Side-chain swaps in a minibinder against flavin reductase

The starting design is a 71-residue helical minibinder that rests its fourth helix and tail against a flavin reductase from Pseudomonadota. All structures and binding effects described here are computed, not measured.

Target: MSESVAIDRTQFREAMARLGAAVNIVTTKGPEGDVGITVSAVCSVTDDPATVLVCINRSSRQHDIFKATGVLCVNILSHKDEELSPIFAGKDNLPMPERFARAHWTRLVTGAPVLESAAASLDCKVEQTVEVGTHTVFFCAVQAIHLGSSTSGLIYHGRAYHHLHRQPQ

Starting design: QETELERRKRRFVERLAERLGDEYEEDREFFANADSVSESDLEFFEGLDPDSPEFRRLFREFVLDKEQGLV

Here is the predicted structure of the unmutated complex.
């Protein structure tokens, strides 16, 4: 074995596909209108103060907008939101206003779009960023929370979407 | 305005369409248009034989991963 081993990218993605991740749409209010992107790289960091991290690809046109606005909303998708995932990832190459037209949005405190159908939404100020390879890690202080009417979730696992529903009591 | 990366992705997808016909049409469109498809991703797939079973599997898996925002 060499002293240094480069990890095969396809093997890494296979491992991450097995992790089981909530699917999110991360949004902001840009200078030319609302923008949003599909992200699974979201993690709670601490609850004192309430902080999450979000990783965004630096090659994305939206990346610089998120850095410039310094605000974002993490919209944690419910099972009803599955069709939005590929749309906000860029499937069909819809103009951004047409992507947003596929759902209903509101606002909390930062002005970032909040998905009404989401399981939960975390409206945030960006506190710090760190660049790692192809991505920027955004550390975000939560300013407001919307809890949706559904506690169901949308999970990506084994390269398939899974709808998770609250267990009956 | 279209970037050089966007032009390169479009040319790659057009070559795939000539080789593969109707196969992977939706995946090809995603690949050409999605911002999450980087220059290094493009170079990886340019290095594979599009007629191979390896290409078919990896391309489909890549698109699925990117459609749900996998890093």
């Amino acid at each position: 074995m060499s002293e240094s081993v480069a990890i095969d990218r396809t093997q890494f993605r296979e491992a991450m596909a097995r992790l089981g991740a909530a699917v999110n749409i991360v949004t902001t209010k840009g200078p030319e209108g609302d923008v949003g992107i599909t992200v699974s790289a979201v993690c709670s960091v601490t609850d004192d103060p309430a902080t999450v991290l979000v990783c965004i690809n630096r090659s994305s046109r939206q990346h610089d907008i998120f850095k410039a606005t310094g605000v974002l909303c993490v919209n944690i998708l419910s099972h009803k939101d599955e069709e939005l995932s590929p749309i906000f990832a860029g499937k069909d190459n819809l103009p951004m206003p047409e992507r947003f037209a596929r759902a209903h949005w509101t606002r909390l405190v930062t002005g970032a779009p909040v998905l009404e159908s989401a399981a939960a939404s975390l409206d945030c100020k960006v506190e710090q960023t760190v660049e790692v390879g192809t991505h920027t890690v955004f550390f975000c202080a939560v300013q407001a929370i919307h809890l949706g009417s559904s506690t169901s979730g949308l999970i990506y696992h084994g390269r398939a979407y899974h709808h998770l529903h609250r267990q009956p009591q | 305005q279209e970037t050089e990366l966007e032009r390169r992705k479009r040319r790659f997808v057009e070559r795939l369409a000539e080789r593969l016909g109707d196969e992977y049409e939706e995946d090809r469109e995603f690949f050409a248009n999605a911002d999450s498809v980087s220059e290094s991703d493009l170079e990886f797939f340019e290095g594979l034989d599009p007629d191979s079973p390896e290409f078919r599997r990896l391309f489909r898996e890549f698109v699925l991963d990117k459609e749900q925002g996998l890093v």

The binder's fourth helix runs past the target's Arg13, Tyr156, Arg159 and Tyr161, and its third helix meets target Arg9 and Thr10. Its second helix lies against the target stretch from Ala89 to Asn93.

Problem: In the binder's first helix, Glu6 forms a salt bridge with target Arg61. What does shortening it with E6D do?

Solution: Predicted binding is about the same, so the starting design remains the baseline. Asp6 keeps the bridge, suggesting that either acid can reach.

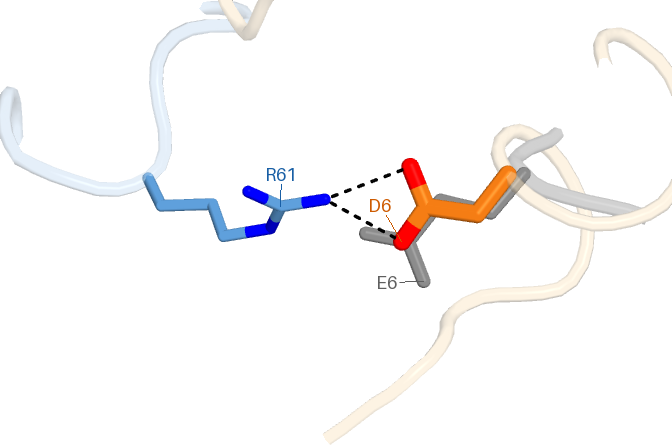
E6D beside target Arg61, with the old side chain gray, the new one orange and the target blue. These views use one predicted model apiece and draw its polar contacts as dashes; only those that persist from model to model count as bonds in the text.

Problem: Binder Gln68, in the fourth helix, lies against target Tyr156 and Tyr161. How does Q68F fare?

Solution: The swap is computed to be neutral and is dropped. Phe68 keeps both tyrosines and adds target Arg159 and Ala160, but binder Glu67 leaves target Pro86, perhaps offsetting the gain.

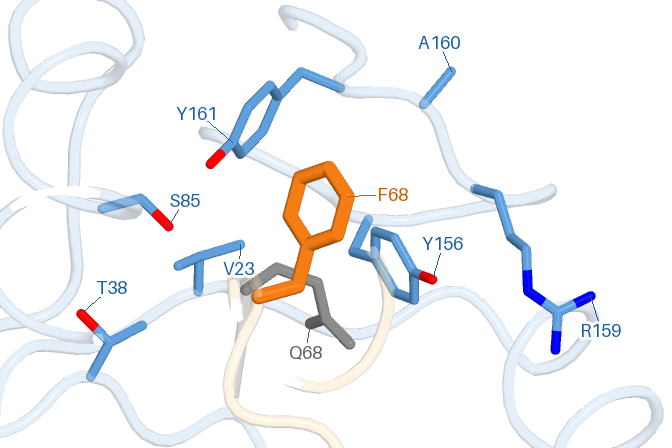
Q68F among target Tyr156, Arg159, Ala160 and Tyr161.

Problem: Binder Ser40 hydrogen-bonds to target Arg9, and the backbone of binder Leu64 to target Tyr156. What follows from S40Y/L64F?

Solution: This mutant is predicted to bind worse and is discarded. It cannot be placed reliably on the target, so crowding by either new ring is only a guess.

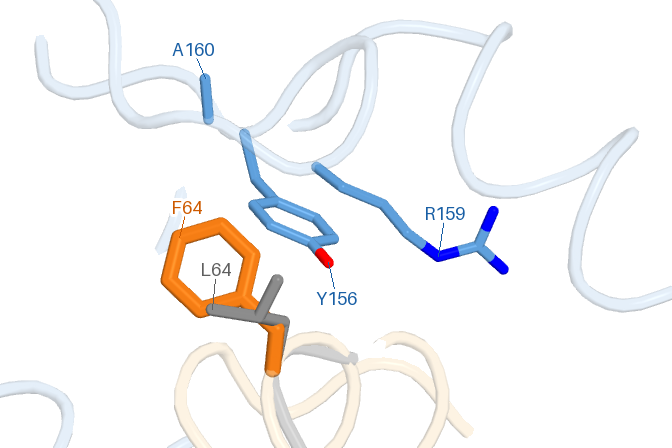
L64F near target Tyr156, Arg159 and Ala160.

Problem: Ala34, in a binder loop, only grazes target Ala89. Does A34L make a difference?

Solution: Predicted binding hardly moves, and the baseline stands. Leu34 makes the same marginal contact, so its extra hydrophobic surface probably goes unused.

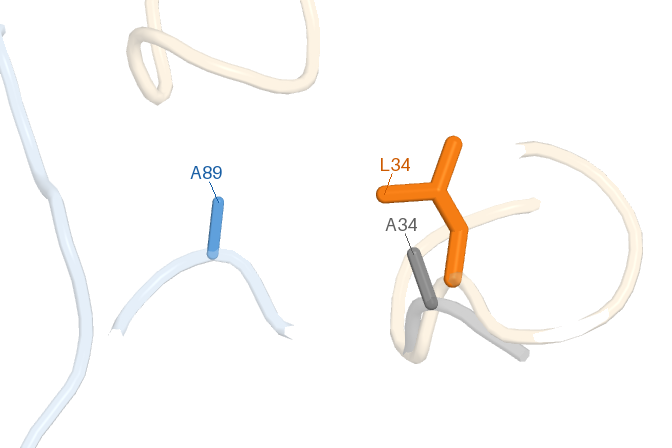
A34L next to target Ala89.

Problem: Phe30, in the binder's second helix, covers target Ala89, Gly90 and Lys91. What happens with F30W?

Solution: The calculation has no clear preference, so Phe30 stays. Trp30 hydrogen-bonds to the backbone of target Ala89 and touches Gly90, but binder backbone bonds to target Tyr156 and Ser85 disappear, possibly an even trade.

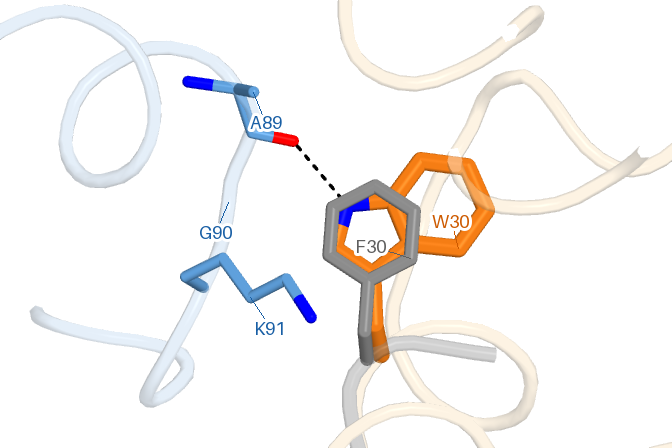
F30W against target Ala89, Gly90 and Lys91.

Problem: Binder Ala34 skims target Ala89, while its neighbor Asp35 makes a backbone hydrogen bond with target Ser59 and touches Ser60 and Arg61. How does A34F/D35R compare?

Solution: The pair is predicted to diminish binding sharply and is rejected. No dependable placement emerges. Turning an acid into a base beside target Arg61 may cause repulsion, though Phe34 could also contribute.

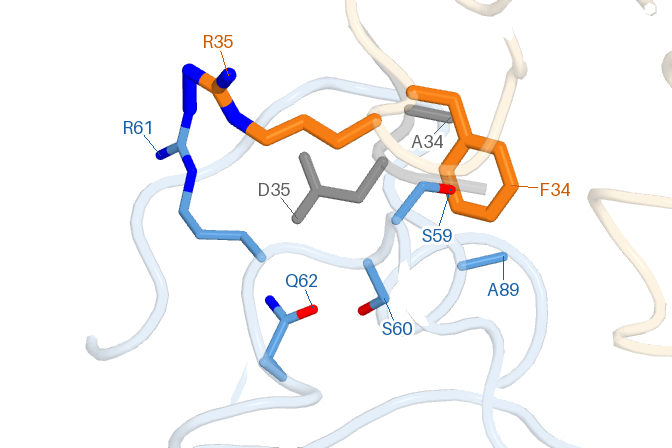
A34F/D35R with target Ser59, Ser60, Arg61, Gln62 and Ala89.

Problem: Binder Phe30 rests on target Ala89 through Lys91, and the binder's terminal Val71 on target Ala41 and His135. What does F30L/V71H do?

Solution: Computed binding is essentially unchanged, and the baseline holds. Leu30 retains only target Lys91, while His71 meets target Phe12, Arg13 and Met16 and makes backbone bonds to Asn57 and His135. Gains at the tail may balance the lost ring.

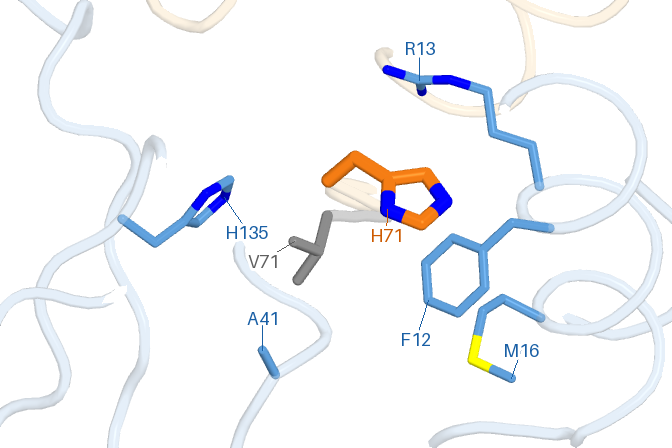
V71H amid target Phe12, Arg13, Met16, Ala41 and His135.

Problem: Binder Asp35 sits along target Ser59 through Arg61, and binder Leu58 touches target Thr10. What is the effect of D35H/L58Y?

Solution: The mutant is disfavored by the calculation and set aside. Its position is too uncertain to reveal contacts; either the lost charge or the added bulk could be responsible.

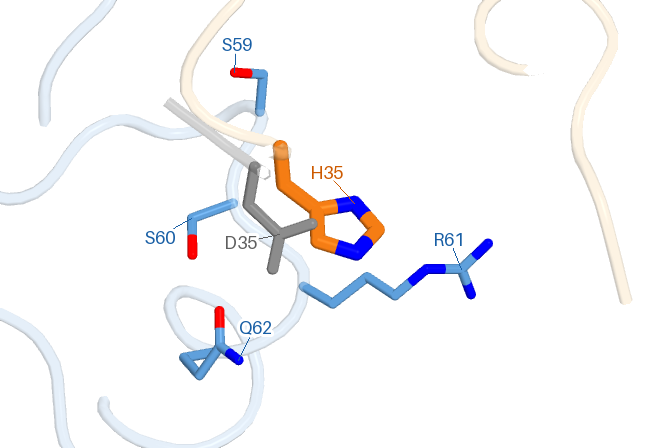
D35H beside target Ser59, Ser60, Arg61 and Gln62.

Problem: Lys66, in the binder's fourth helix, has only glancing contact with target Ala89. Does K66L matter?

Solution: It is predicted to boost binding and enters the baseline. Leu66 is just as peripheral, so its own contacts do not explain the gain. Elsewhere, binder Ser36 and Glu61 gain backbone bonds to target Asn57 and Arg159, while those from binder Asp35 and Asp65 to target Ser59 and Tyr156 lapse.

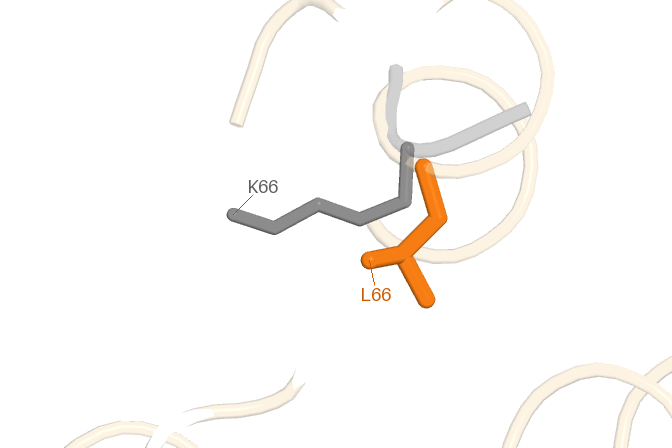
K66L, with no target residue close enough to draw.

Problem: Binder Asn33 touches target Asn93, and binder Gln68 lies against target Tyr156 and Tyr161, with a backbone bond to target Ser40. What comes of N33S/Q68A?

Solution: This mutant is predicted to bind far better and becomes the baseline. Ser33 keeps target Asn93 and hydrogen-bonds to the backbone of target Gly90. Ala68 still touches both tyrosines, which gain backbone bonds with binder Leu64, Asp65 and Glu67. A smaller side chain may let the helix settle closer, but neither swap can be credited alone.

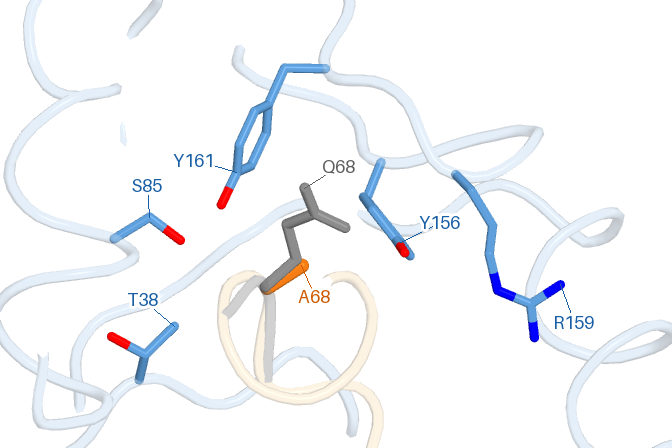
Q68A among target Tyr156, Arg159 and Tyr161.

Problem: Binder Ser33 bonds to target Gly90, binder Ala68 meets the target tyrosines, and binder Leu70 touches target Met16, Ala17 and Tyr156. How does S33N/A68L/L70I fare?

Solution: The combination is computed to be highly unfavorable and is dropped. No trustworthy arrangement is found. Enlarging both recently shortened side chains plausibly undoes their fit, although Ile70 may share the blame.

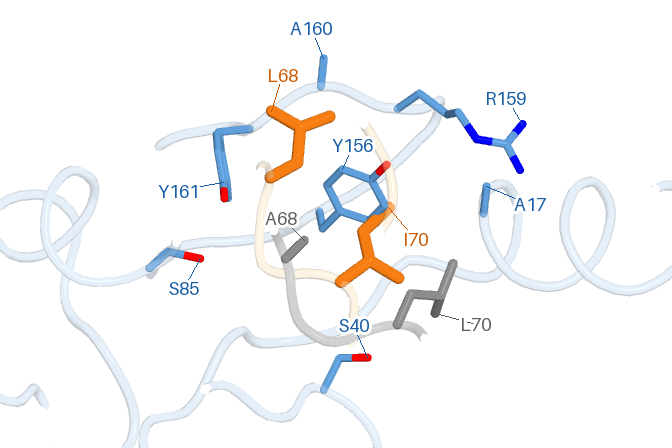
A68L/L70I laid onto the earlier design's pose, near target Ala17, Ser40, Tyr156 and Tyr161.

Problem: Binder Leu58 touches target Thr10, and binder Glu61 forms a salt bridge with target Arg159 near the like-charged target Glu14. With binder Leu70 on target Met16, Ala17 and Tyr156, what does L58F/E61T/L70V do?

Solution: It is predicted to destabilize the complex and is not kept. Phe58 still meets target Thr10, Thr61 touches target Arg159 without a bridge, and Val70 retains only target Tyr156. The lost charge pair is a plausible cause, though it is not isolated.

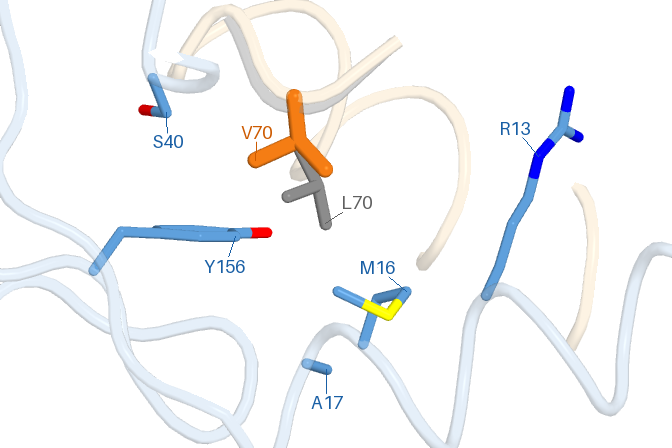
L70V near target Met16, Ala17 and Tyr156.

Problem: Binder Ala68 sits against target Tyr156 and Tyr161. What happens with A68R alone?

Solution: The calculation strongly disfavors it, so Ala68 stays. Arg68 touches the same rings, but binder Glu67 loses its backbone bond to target Tyr161, and binder Asp65 loses some contact with target Arg159. A long, charged side chain probably disturbs the seating of the helix.

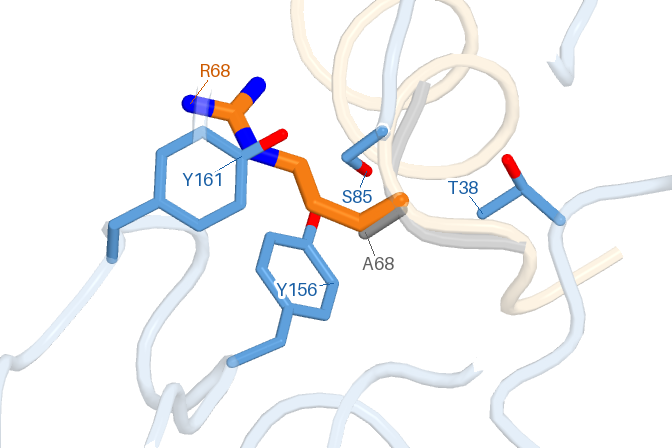
A68R with target Thr38, Ser85, Tyr156 and Tyr161.

Problem: Phe44, in the binder's third helix, touches target Thr10, while binder Glu61 pairs with target Arg159 near Glu14. How does F44E/E61D compare?

Solution: The mutant is predicted to bind about equally well and is not adopted. Glu44 forms salt bridges with target Arg9 and Arg13 and a hydrogen bond with Thr10, and Asp61 preserves the old contacts. The cost of stripping water from the new charge may cancel its benefit.

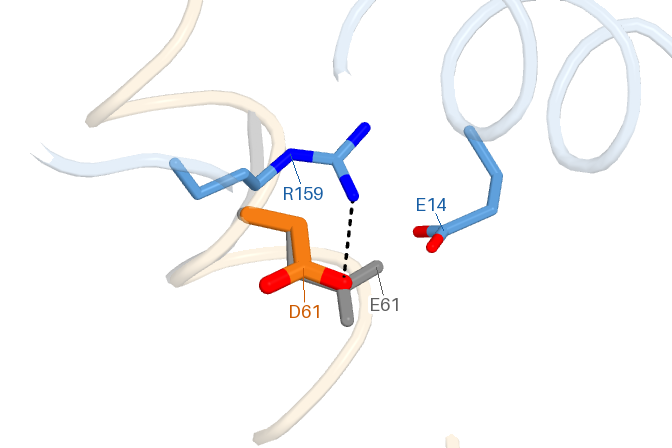
E61D near target Glu14 and Arg159.

Problem: Binder Ser33 bonds to the backbone of target Gly90 and touches Asn93. Leu64, in the binder's fourth helix, has a backbone bond to target Tyr156 and leans on Arg159. What is the effect of S33N/L64P?

Solution: The pair is predicted to destabilize the complex greatly and is rejected. Asn33 keeps target Asn93 but loses the Gly90 bond, while Pro64 keeps target Tyr156 but leaves Arg159. Binder Asp35 also loses its hold on target Ala89. Proline often distorts a helix, so strain, the missing bonds or both may be responsible.

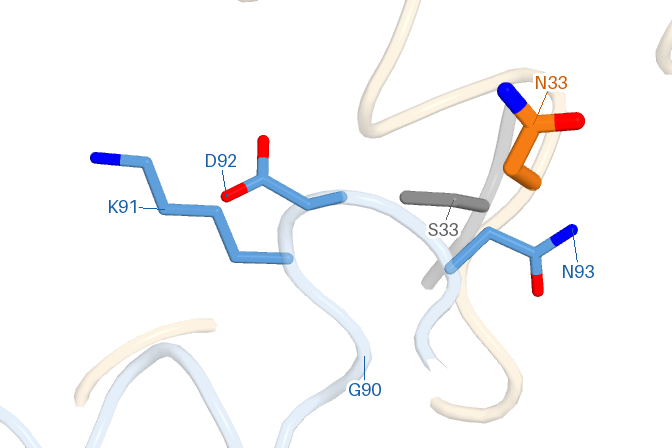
S33N beside target Gly90, Lys91, Asp92 and Asn93.

Problem: Binder Phe30 now covers target Pro86, Ala89 and Lys91. Binder Glu61 and Asp65 both bridge to target Arg159, and Asp65 also bonds to target Tyr156. What follows from F30R/E61Q/D65E?

Solution: These swaps are predicted to diminish binding and are discarded. Arg30 puts a positive charge beside target Lys91, Gln61 loses its bridge, and Glu65 keeps its bridge but gives up target Tyr156. Any of these could contribute.

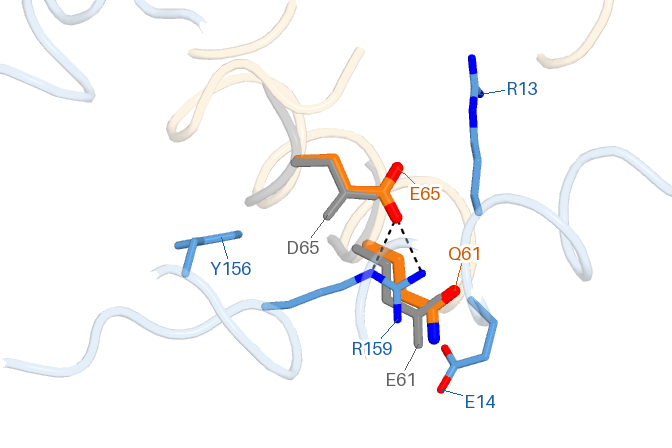
E61Q/D65E with target Arg13, Glu14, Tyr156 and Arg159.

Problem: Binder Asp35 now has a salt bridge with target Arg99 and rests on target Ala89, bonding backbone to backbone. Binder Val71 touches target Arg13. How does D35G/V71W fare?

Solution: This mutant is predicted to bind far worse and is dropped. The binder sits differently, with Gly35 making a backbone bond to target Arg9 and Trp71 lying on target Arg13, Met16 and Ala17. Losing the acid may unmoor the loop, though the bulkier tail could also drive the shift.

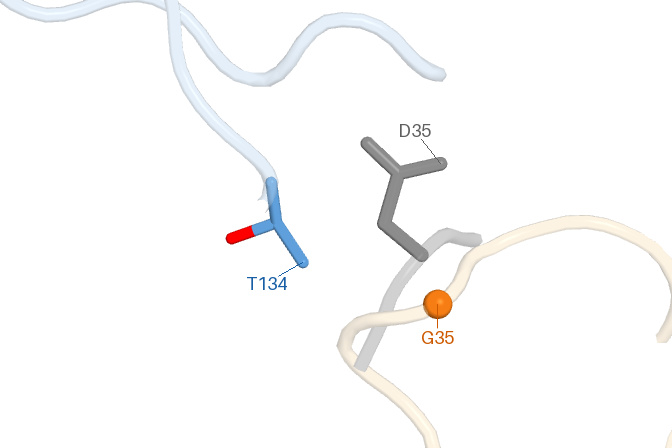
D35G near target Thr134, with the old binder laid onto the new pose.

Problem: Ser38, in a binder loop, just brushes target Ser59. Binder Glu67 touches target Pro86 and has backbone bonds to Ser85 and Tyr161, and binder Leu70 lies on target Met16, Ala17 and Tyr156. What does S38T/E67A/L70A do?

Solution: The combination is favored by the calculation and becomes the baseline. Thr38 meets target Thr134, Ala67 keeps the glutamate's contacts, and Ala70 retains only target Tyr156. The threonine's new contact or alanine's preference for helices may help, but no swap is tested separately.

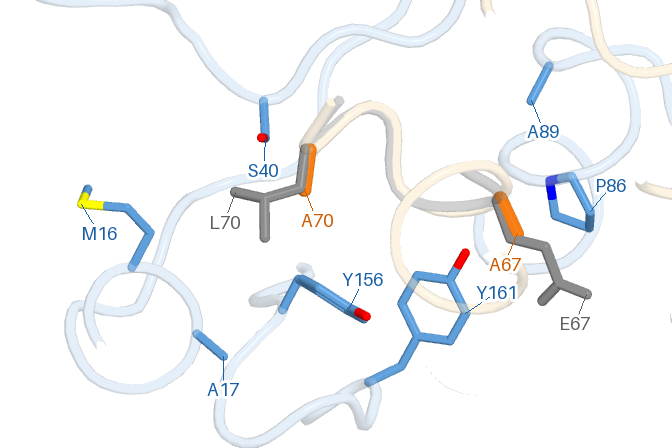
E67A/L70A near target Met16, Ala17, Pro86, Tyr156 and Tyr161.

Problem: Binder Phe44 now rests on both target Arg9 and Thr10. What happens with F44E alone?

Solution: It is computed to be neutral, so Phe44 stays. Glu44 again bridges to target Arg9 and Arg13 and hydrogen-bonds to Thr10. Aromatic contact and charge pairing appear to be worth about the same here.

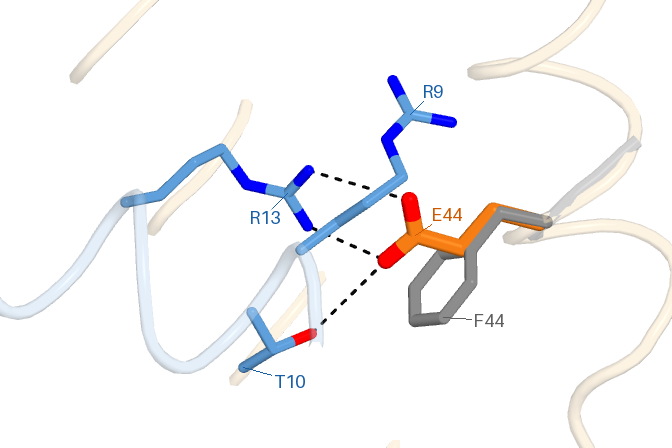
F44E beside target Arg9, Thr10 and Arg13.

The best design overall carries N33S/S38T/K66L/E67A/Q68A/L70A and is predicted to bind far better than the starting design.

Final design: QETELERRKRRFVERLAERLGDEYEEDREFFASADSVTESDLEFFEGLDPDSPEFRRLFREFVLDLAAGAV

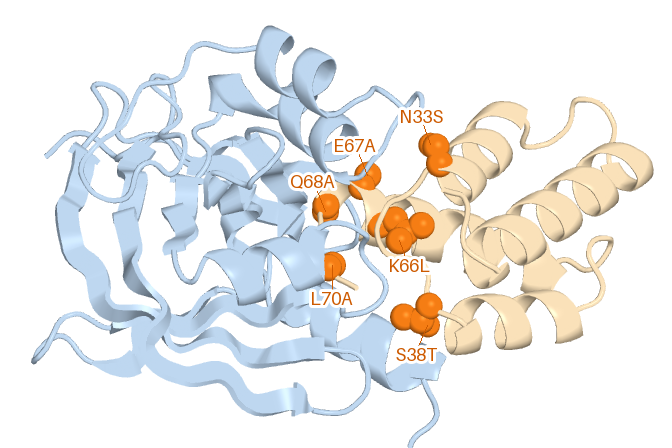
The whole final complex, with the target pale blue, the binder pale orange and the side chains that differ from the start as orange spheres.

The predictions favor a fourth helix seated against target Tyr156 and Tyr161, with a small side chain at binder position 68 and backbone hydrogen bonds around it. Alanine also suffices at binder positions 67 and 70, and leucine is preferred to lysine at 66, although its contacts do not show why. Along target Ala89 to Asn93, the favored design places a hydrophobic side chain at binder position 30 and a small hydrogen-bond donor, serine, at 33. Binder Thr38 adds a contact with target Thr134.

The calculations also favor acids opposite the target's arginines: binder Asp35 for Arg99, Asp41 for Arg9 and Arg13, and Glu61 and Asp65 for Arg159. Either acid appears to serve at binder positions 6 and 61, and position 44 accepts phenylalanine or glutamate. The clearest thing to avoid is arginine at binder position 68. With less certainty, because the swaps come in groups, the predictions also argue against removing the binder's acid at 35 or 61, and against arginine at 30, asparagine at 33, leucine at 68, proline at 64, or aromatic rings at 40, 58 and 64.